# Reading a nanobody interface on a Serratia fonticola VOC family protein

How can a binder cover tryptophan, methionine and leucine side chains while also accommodating an arginine and exposed polar backbone? That is the chemical problem at this site on a VOC family protein from Serratia fonticola.

Target: MMTTPAASFQSSSFVIAVRDLKTSSAYFSDVLGFDLAWPEGMGWQLATRGCVRIMLGHSPDAMSPAETGDHNYFAYLYVDDTQTLYDEFVSKGAIILAPPR

Starting nanobody: QVQLVETGGGSVQAGDSLTLSCAASERISSFLLMGWYRQVPGKEREPVAALNLLADKPNYADSVEGRFTISRDNAKNTMYLRMSSLKPEDTAVYYCAALSLGLSARAYTYWGQGTQVTVSS

Predicted complex (target, then binder):
């Protein structure tokens, strides 16, 4: 008697719409420290940092987060040292909603 | 390792059409993005057209919009660039590129060797 093989998920990516791909790509690379994988993207960019992959799609007509109601975040990321990441982000000019405790 | 081989380049007159092919050594359906870039000697490589292979959605540089069409044939592992109404300004070496995702959040960008397109007045 043989067991039925089961598939497992290997990885994931987040896909988000951005109004201006060039501006958002620069924010991810220069402020959030992501690497950009697609050379001078046309319509799409892939930003990576460690295990995190974020695909940015150029969508000039996308709704802003303020127009989408409650719980308008796209991801929840665990990091090994929240304070160190926060210090990096602040030093690079990141927009901070709440500092760590 | 992924290999990309461009073919179809050549010399044509202004107003002519030409179709470039990019054959991949692996299934192109596993790539996230594919695209065409071009380079004139002494200038930086510039994007021409790109295709999101999951959404089957093309994007074009303004200078080629309406004249060039990117497409693919999954069975032949080949991407195409159909170029019509060619202008002398389209003269360049054309490169295909592909983006694939690895298992560990790595991303890999592959380039072909390029094919020359020359458009005479």
């Amino acid at each position: 008697m043989m067991t039925t093989p089961a598939a497992s998920f290997q990885s994931s990516s987040f896909v988000i719409a951005v109004r201006d791909l060039k501006t958002s790509s620069a924010y991810f690379s220069d402020v959030l420290g992501f690497d950009l994988a697609w050379p001078e993207g046309m319509g799409w960019q892939l930003a990576t940092r460690g295990c995190v992959r974020i695909m940015l799609g150029h969508s000039p007509d996308a709704m802003s987060p303020a127009e989408t109601g409650d719980h308008n975040y796209f991801a929840y990321l665990y990091v090994d040292d929240t304070q160190t990441l926060y210090d990096e982000f602040v030093s690079k000019g990141a927009i901070i909603l709440a500092p760590p405790r | 390792q992924v290999q990309l081989v461009e073919t179809g380049g050549g010399s044509v007159q202004a107003g002519d059409s030409l179709t470039l092919s990019c054959a991949a050594s692996e299934r192109i359906s596993s790539f996230l993005l594919m695209g065409w870039y071009r380079q004139v000697p002494g200038k930086e490589r510039e994007p021409v057209a790109a295709l999101n292979l999951l959404a089957d959605k093309p994007n074009y540089a303004d200078s080629v919009e309406g004249r060039f069409t990117i497409s693919r044939d999954n069975a032949k592992n080949t991407m195409y660039l159909r170029m019509s109404s060619l202008k002398p300004e389209d003269t360049a070496v054309y490169y295909c590129a592909a983006l694939s995702l690895g298992l560990s959040a790595r991303a890999y960008t592959y380039w072909g060797q390029g094919t020359q397109v020359t458009v005479s007045s």

Every structure here is computed, and each verdict reflects a prediction rather than a measured affinity. Numbering is sequential along each chain, without antibody conventions.

The site combines target strand residues W44, L46, T48, R53 and M55 with loops carrying A37, W38, P39, E40, M42 and G43. Each step makes swaps in the running best, initially the starting nanobody, and is judged against it.

## Step 1: L32R, L33I, N52I, S104R

What follows from swaps across all three CDRs, the binder's recognition loops?

Result: Predicted affinity falls, and the swaps are dropped. Beforehand, binder L32 rests on target M55, while binder L33 and N52 meet target W44, with L33 also reaching W38. The variant has no reliable pose. Charge beside methionine may be unfavorable, but no swap is tested alone.

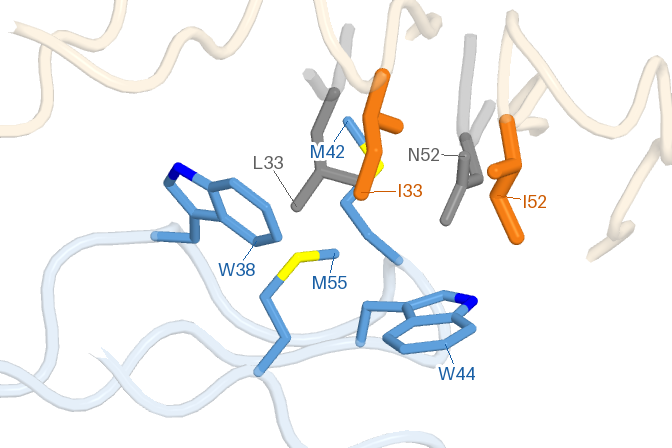
L33I and N52I near target W38, M42, W44 and M55, with old side chains gray, new ones orange and target residues blue. Each close-up shows one of several predicted models, with close polar atoms joined by dashes; the text follows the consensus of the predictions, so the two can differ.

## Step 2: L101I, R106H

How do a leucine isomer and a histidine fare in CDR3?

Result: The pair is predicted to be neutral and is not kept. Binder I101 preserves leucine's contact with target R53 and adds L46, while H106 gives up arginine's faint touch on target R53.

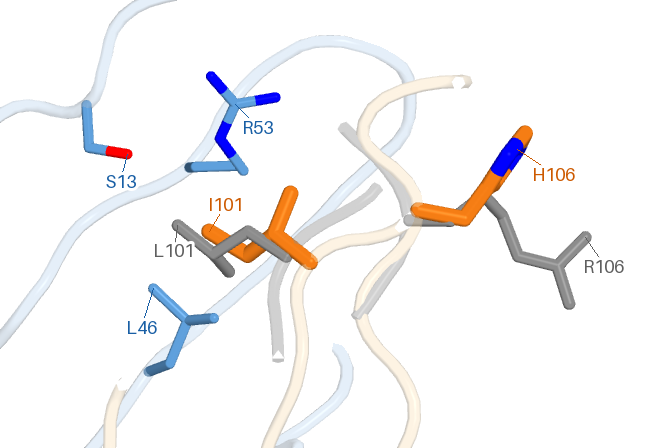
L101I and R106H with target S13, L46 and R53.

## Step 3: L99R, L101I

What if that isoleucine comes with a CDR3 arginine?

Result: The variant is predicted to bind far worse and is discarded, with no dependable pose. Since L101I is tolerated in step 2, suspicion falls on L99R. Binder L99 nestles against target A37, W38 and L46, where burying a charge is probably costly.

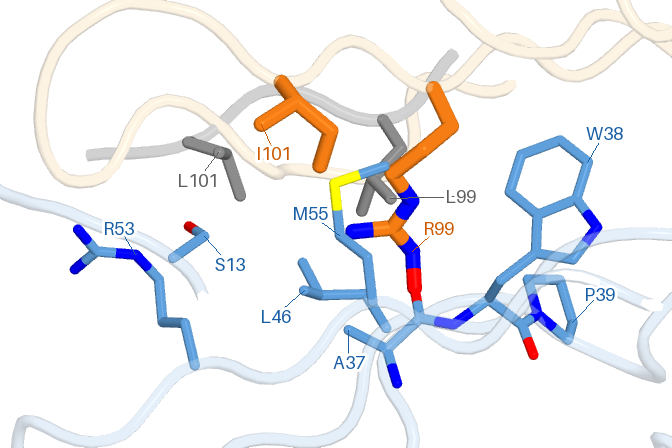
L99R and L101I with target A37, W38, L46, R53 and nearby residues.

## Step 4: L101I, L103S, A105G, T109V

What does this broader rewrite of CDR3 do?

Result: Predicted affinity rises, and all four swaps enter the running best. Binder I101 stays on target R53, while S103 loosens leucine's contact with target Q10. Binder G105 trades alanine's packing on target C51 and R53 for a backbone hydrogen bond to R53. Binder V109 replaces threonine's hydrogen bond to the target A37 backbone with packing on W38 and P39, plausible partners for a nonpolar side chain. The credit cannot be divided.

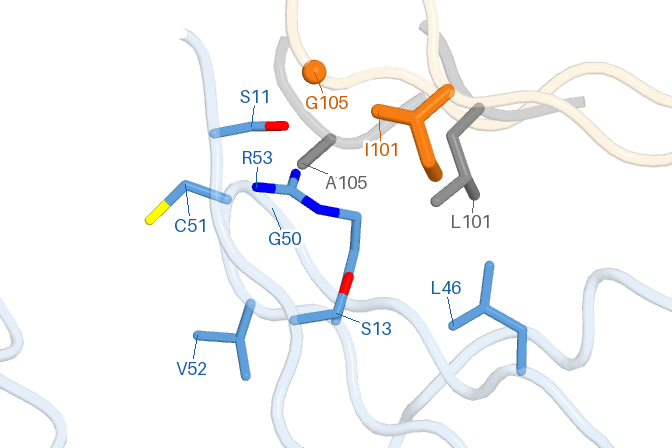
A105G and L101I with target L46, C51, R53 and nearby residues.

## Step 5: L54P, A107P

How do prolines fare in CDR2 and CDR3?

Result: They are predicted to strengthen binding and are carried forward. Binder A107 only grazes target A37 and L46, whereas P107 sits against both and T48. Its ring may fill space while stiffening the loop. Binder position 54 has no stable contact either way, though an indirect contribution remains possible.

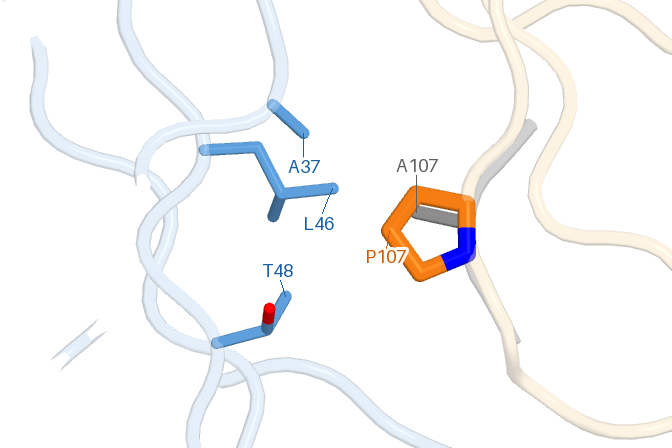
A107P with target A37, L46 and T48.

## Step 6: P58K, S104D

What happens when CDR2 and CDR3 each gain a charge?

Result: The design is predicted to bind more tightly and becomes the running best. Neither position holds a lasting target contact before or after. Binder L99 regains target A37, but the contacts leave the gain largely unexplained.

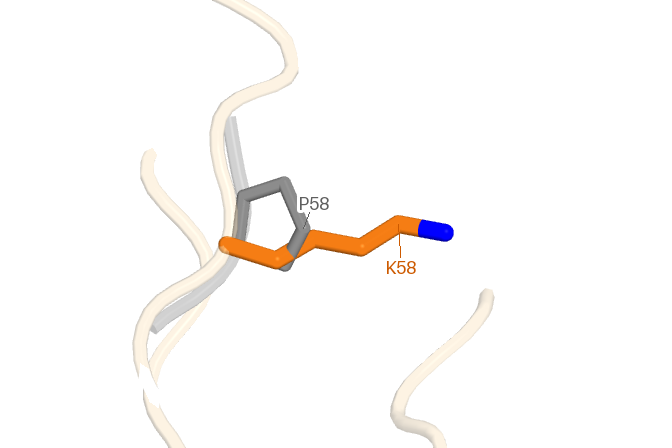
P58K, with no target residue close enough to draw.

## Step 7: K57I, S100L

Do greasier side chains in CDR2 and CDR3 matter?

Result: Predicted affinity is essentially unchanged, so neither is kept. Binder I57 leans on target W44, which lysine only brushes, and position 100 stays clear of the target. Extra contact need not bring a predicted gain.

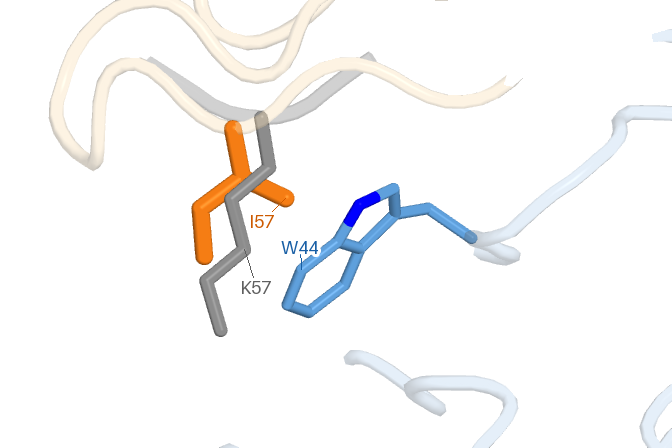
K57I with target W44.

## Step 8: L33Y, A50S, I101V, P107R

How does this mostly more polar set across the CDRs perform?

Result: It is predicted to be strongly deleterious and is dropped. No reliable pose emerges. Binder L33 against target W38 and W44, and binder P107 against target A37, L46 and T48, occupy largely nonpolar spots that may reject bigger, more polar replacements. The other swaps could also contribute.

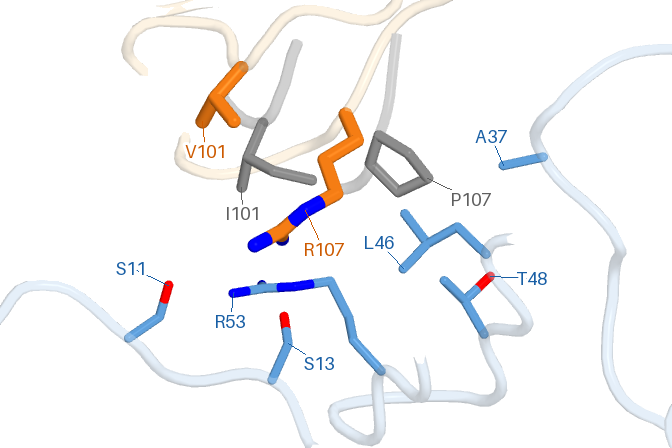
P107R and I101V, laid onto the earlier design's pose, with target A37, L46, T48, R53 and nearby residues.

## Step 9: A98V, I101G

What if one CDR3 side chain grows and another disappears?

Result: The variant is predicted to bind more weakly and is set aside. Binder position 98 skims target W38 either way. Binder G101 scarcely reaches target R53, and binder L32 loses target M55. Isoleucine probably supplies useful packing along the arginine, although A98V may share the blame.

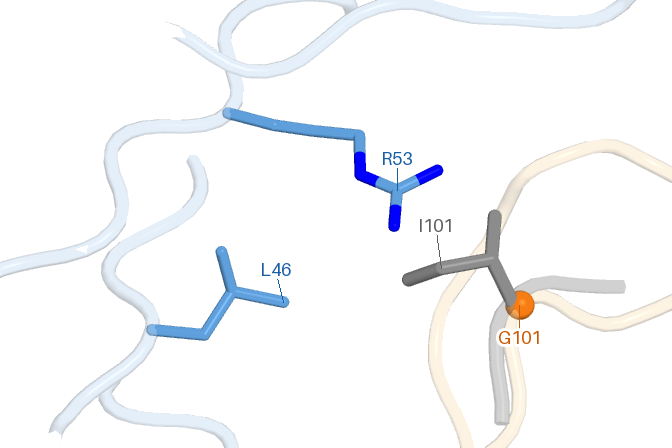
I101G with target L46 and R53.

## Step 10: A98V, L99F, I101Y, G105Y

What comes of loading CDR3 with aromatic rings?

Result: Predicted affinity falls sharply, and the running best stands. Rings replace binder L99 beside target W38, and binder I101 and G105 beside target R53. Crowding is plausible, but without a trustworthy pose the cause is uncertain.

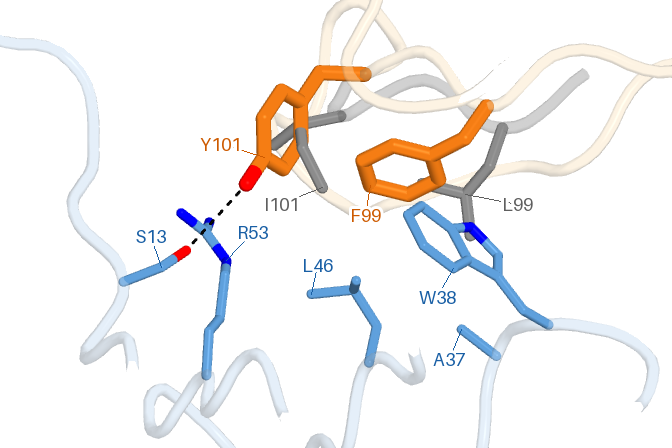
L99F and I101Y with target S13, A37, W38, L46 and R53.

## Step 11: M34D, I101T, G105D, P107Y

How do polar swaps in CDR1 and CDR3 fare?

Result: They are predicted to weaken binding greatly and are discarded. Binder D105 keeps the backbone bond to target R53, but T101 loses its hold there. Binder Y107 meets target L46 and R53, giving up A37 and T48. Binder D34 puts a charge near target W38, and binder L32, Y37 and P47 each lose packing, suggesting widespread loosening.

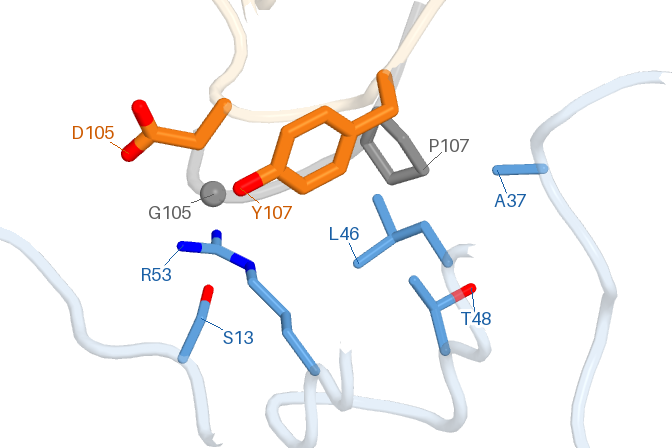
P107Y and G105D with target S13, A37, L46, T48 and R53.

## Step 12: K57R, V109L

What do conservative swaps in CDR2 and CDR3 achieve?

Result: They are predicted to be neutral and are left behind. Binder R57 lies more fully against target W44 than lysine does. Binder L109 covers target W38 and P39 as valine does, suggesting that either aliphatic side chain suffices.

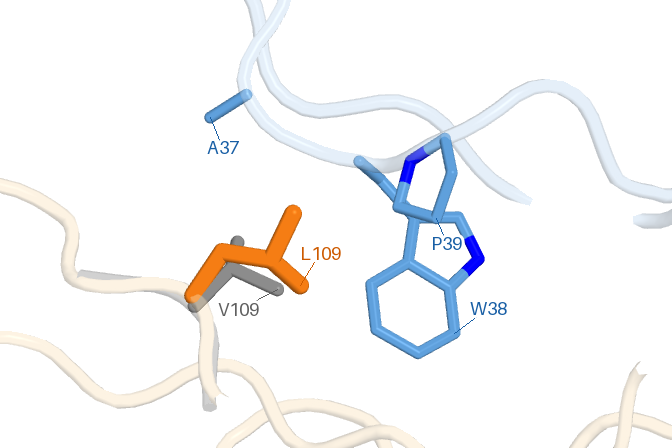
V109L with target A37, W38 and P39.

## Step 13: L33F, G35R, L99V, G105L

What follows from resizing side chains in CDR1 and CDR3?

Result: The design is predicted to bind much worse and is dropped, with no credible pose. Binder L33, G35 and L99 all border target W38, and binder G105 adjoins target R53. Replacing the glycines and reshaping the leucines may spoil a close fit.

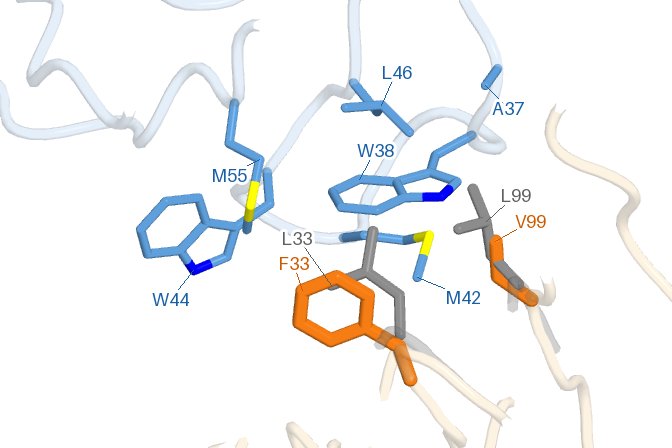
L33F and L99V with target W38, W44, L46 and nearby residues.

## Step 14: S30R, L53V, A55F, S100L

How does a set including a CDR2 phenylalanine perform?

Result: Predicted affinity holds about level, and nothing is carried forward. Binder F55 reaches target V15 and W44, which alanine does not, while the other swapped positions remain out of steady contact.

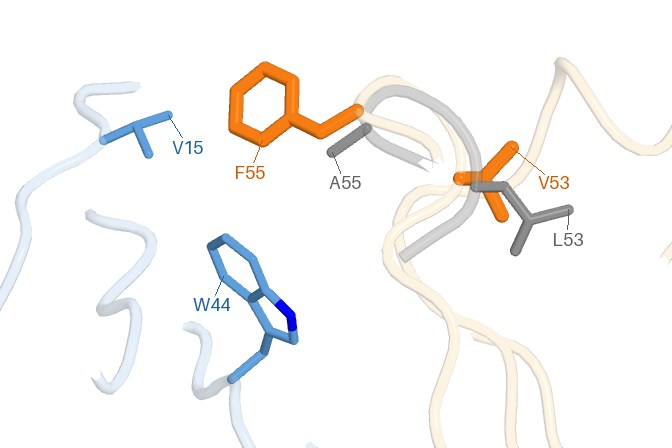
A55F and L53V with target V15 and W44.

## Step 15: A97I, L99Y

What do two larger side chains early in CDR3 do?

Result: The pair is predicted to be highly deleterious and is not kept. The binder shifts. Its I97 moves from target W38 to P39, and its Y99 abandons target A37 and L46 while adding P39 and M42. Binder Y99 now hydrogen-bonds to the target P39 backbone, which binder Y37 leaves for that of E40. Binder L33 and Y37 both lose target W38, suggesting that added bulk displaces them.

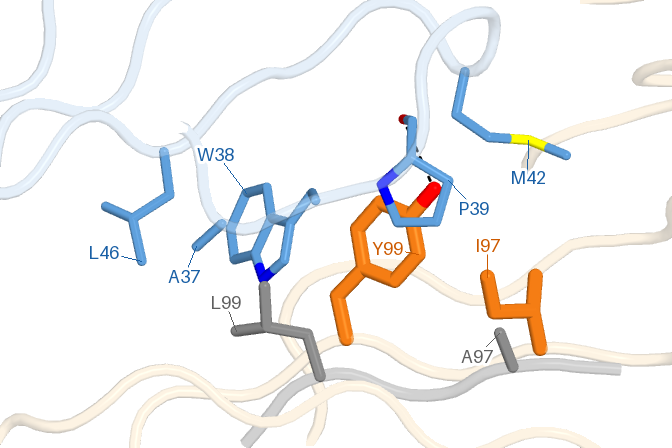
L99Y and A97I with target A37, W38, P39, M42 and L46.

## Step 16: L53V, D56N, K58F, S100L

What if CDR2 sheds two charges alongside two aliphatic swaps?

Result: This is predicted to be beneficial, and all four swaps are kept. Of the four, only binder F58 reaches the target, lightly touching W44. Binder A50 and N59 gain packing on that tryptophan, though N59 loses its hydrogen bond to it. L53V and S100L appear in the neutral step 14, so D56N or K58F may be helping CDR2 settle.

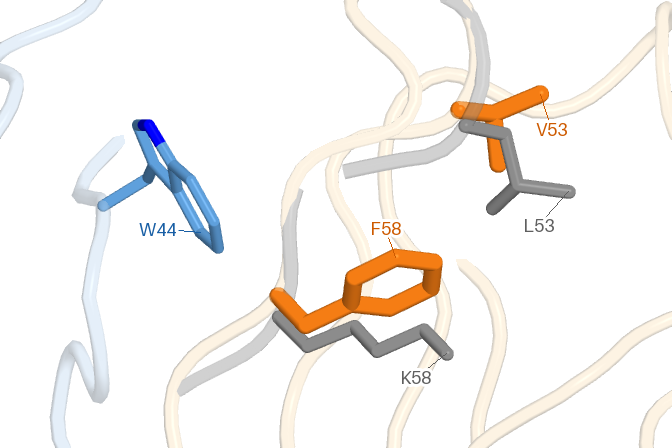
K58F and L53V with target W44.

## The resulting design

The overall best combines steps 4, 5, 6 and 16. It is predicted to bind far better than the start, with a confidently modelled interface.

Final nanobody: QVQLVETGGGSVQAGDSLTLSCAASERISSFLLMGWYRQVPGKEREPVAALNVPANKFNYADSVEGRFTISRDNAKNTMYLRMSSLKPEDTAVYYCAALLIGSDGRPYVYWGQGTQVTVSS

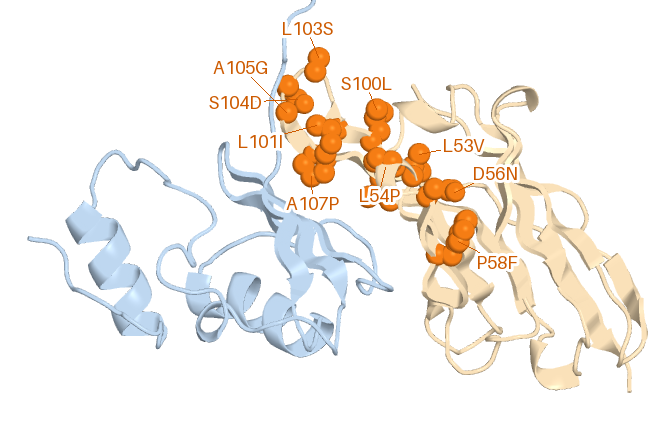
The whole final complex, with the target pale blue, the binder pale orange and side chains that differ from the start as orange spheres.

## What this target wants

The predictions favor close, mostly nonpolar packing around target W38 and W44, with leucines at binder 32, 33 and 99 and a small alanine at 97. Binder framework residues Y37, P47 and W111 cover the target loop from W38 to M42, with Y37 hydrogen-bonding to the P39 backbone. Binder A50, N52, K57 and N59 gather around target W44.

In CDR3, the favored combination has an aliphatic residue at 101 against target R53, glycine at 105 bonding to it through the backbone, proline at 107 over target A37, L46 and T48, and valine or leucine at 109 by target P39.

The predictions argue against charge or aromatic bulk at binder 33, 99 and 107, and against stripping the side chain from 101, though all this evidence comes from combined swaps. Extra contact with target W44 from binder 55 or 57 brings no evident predicted benefit.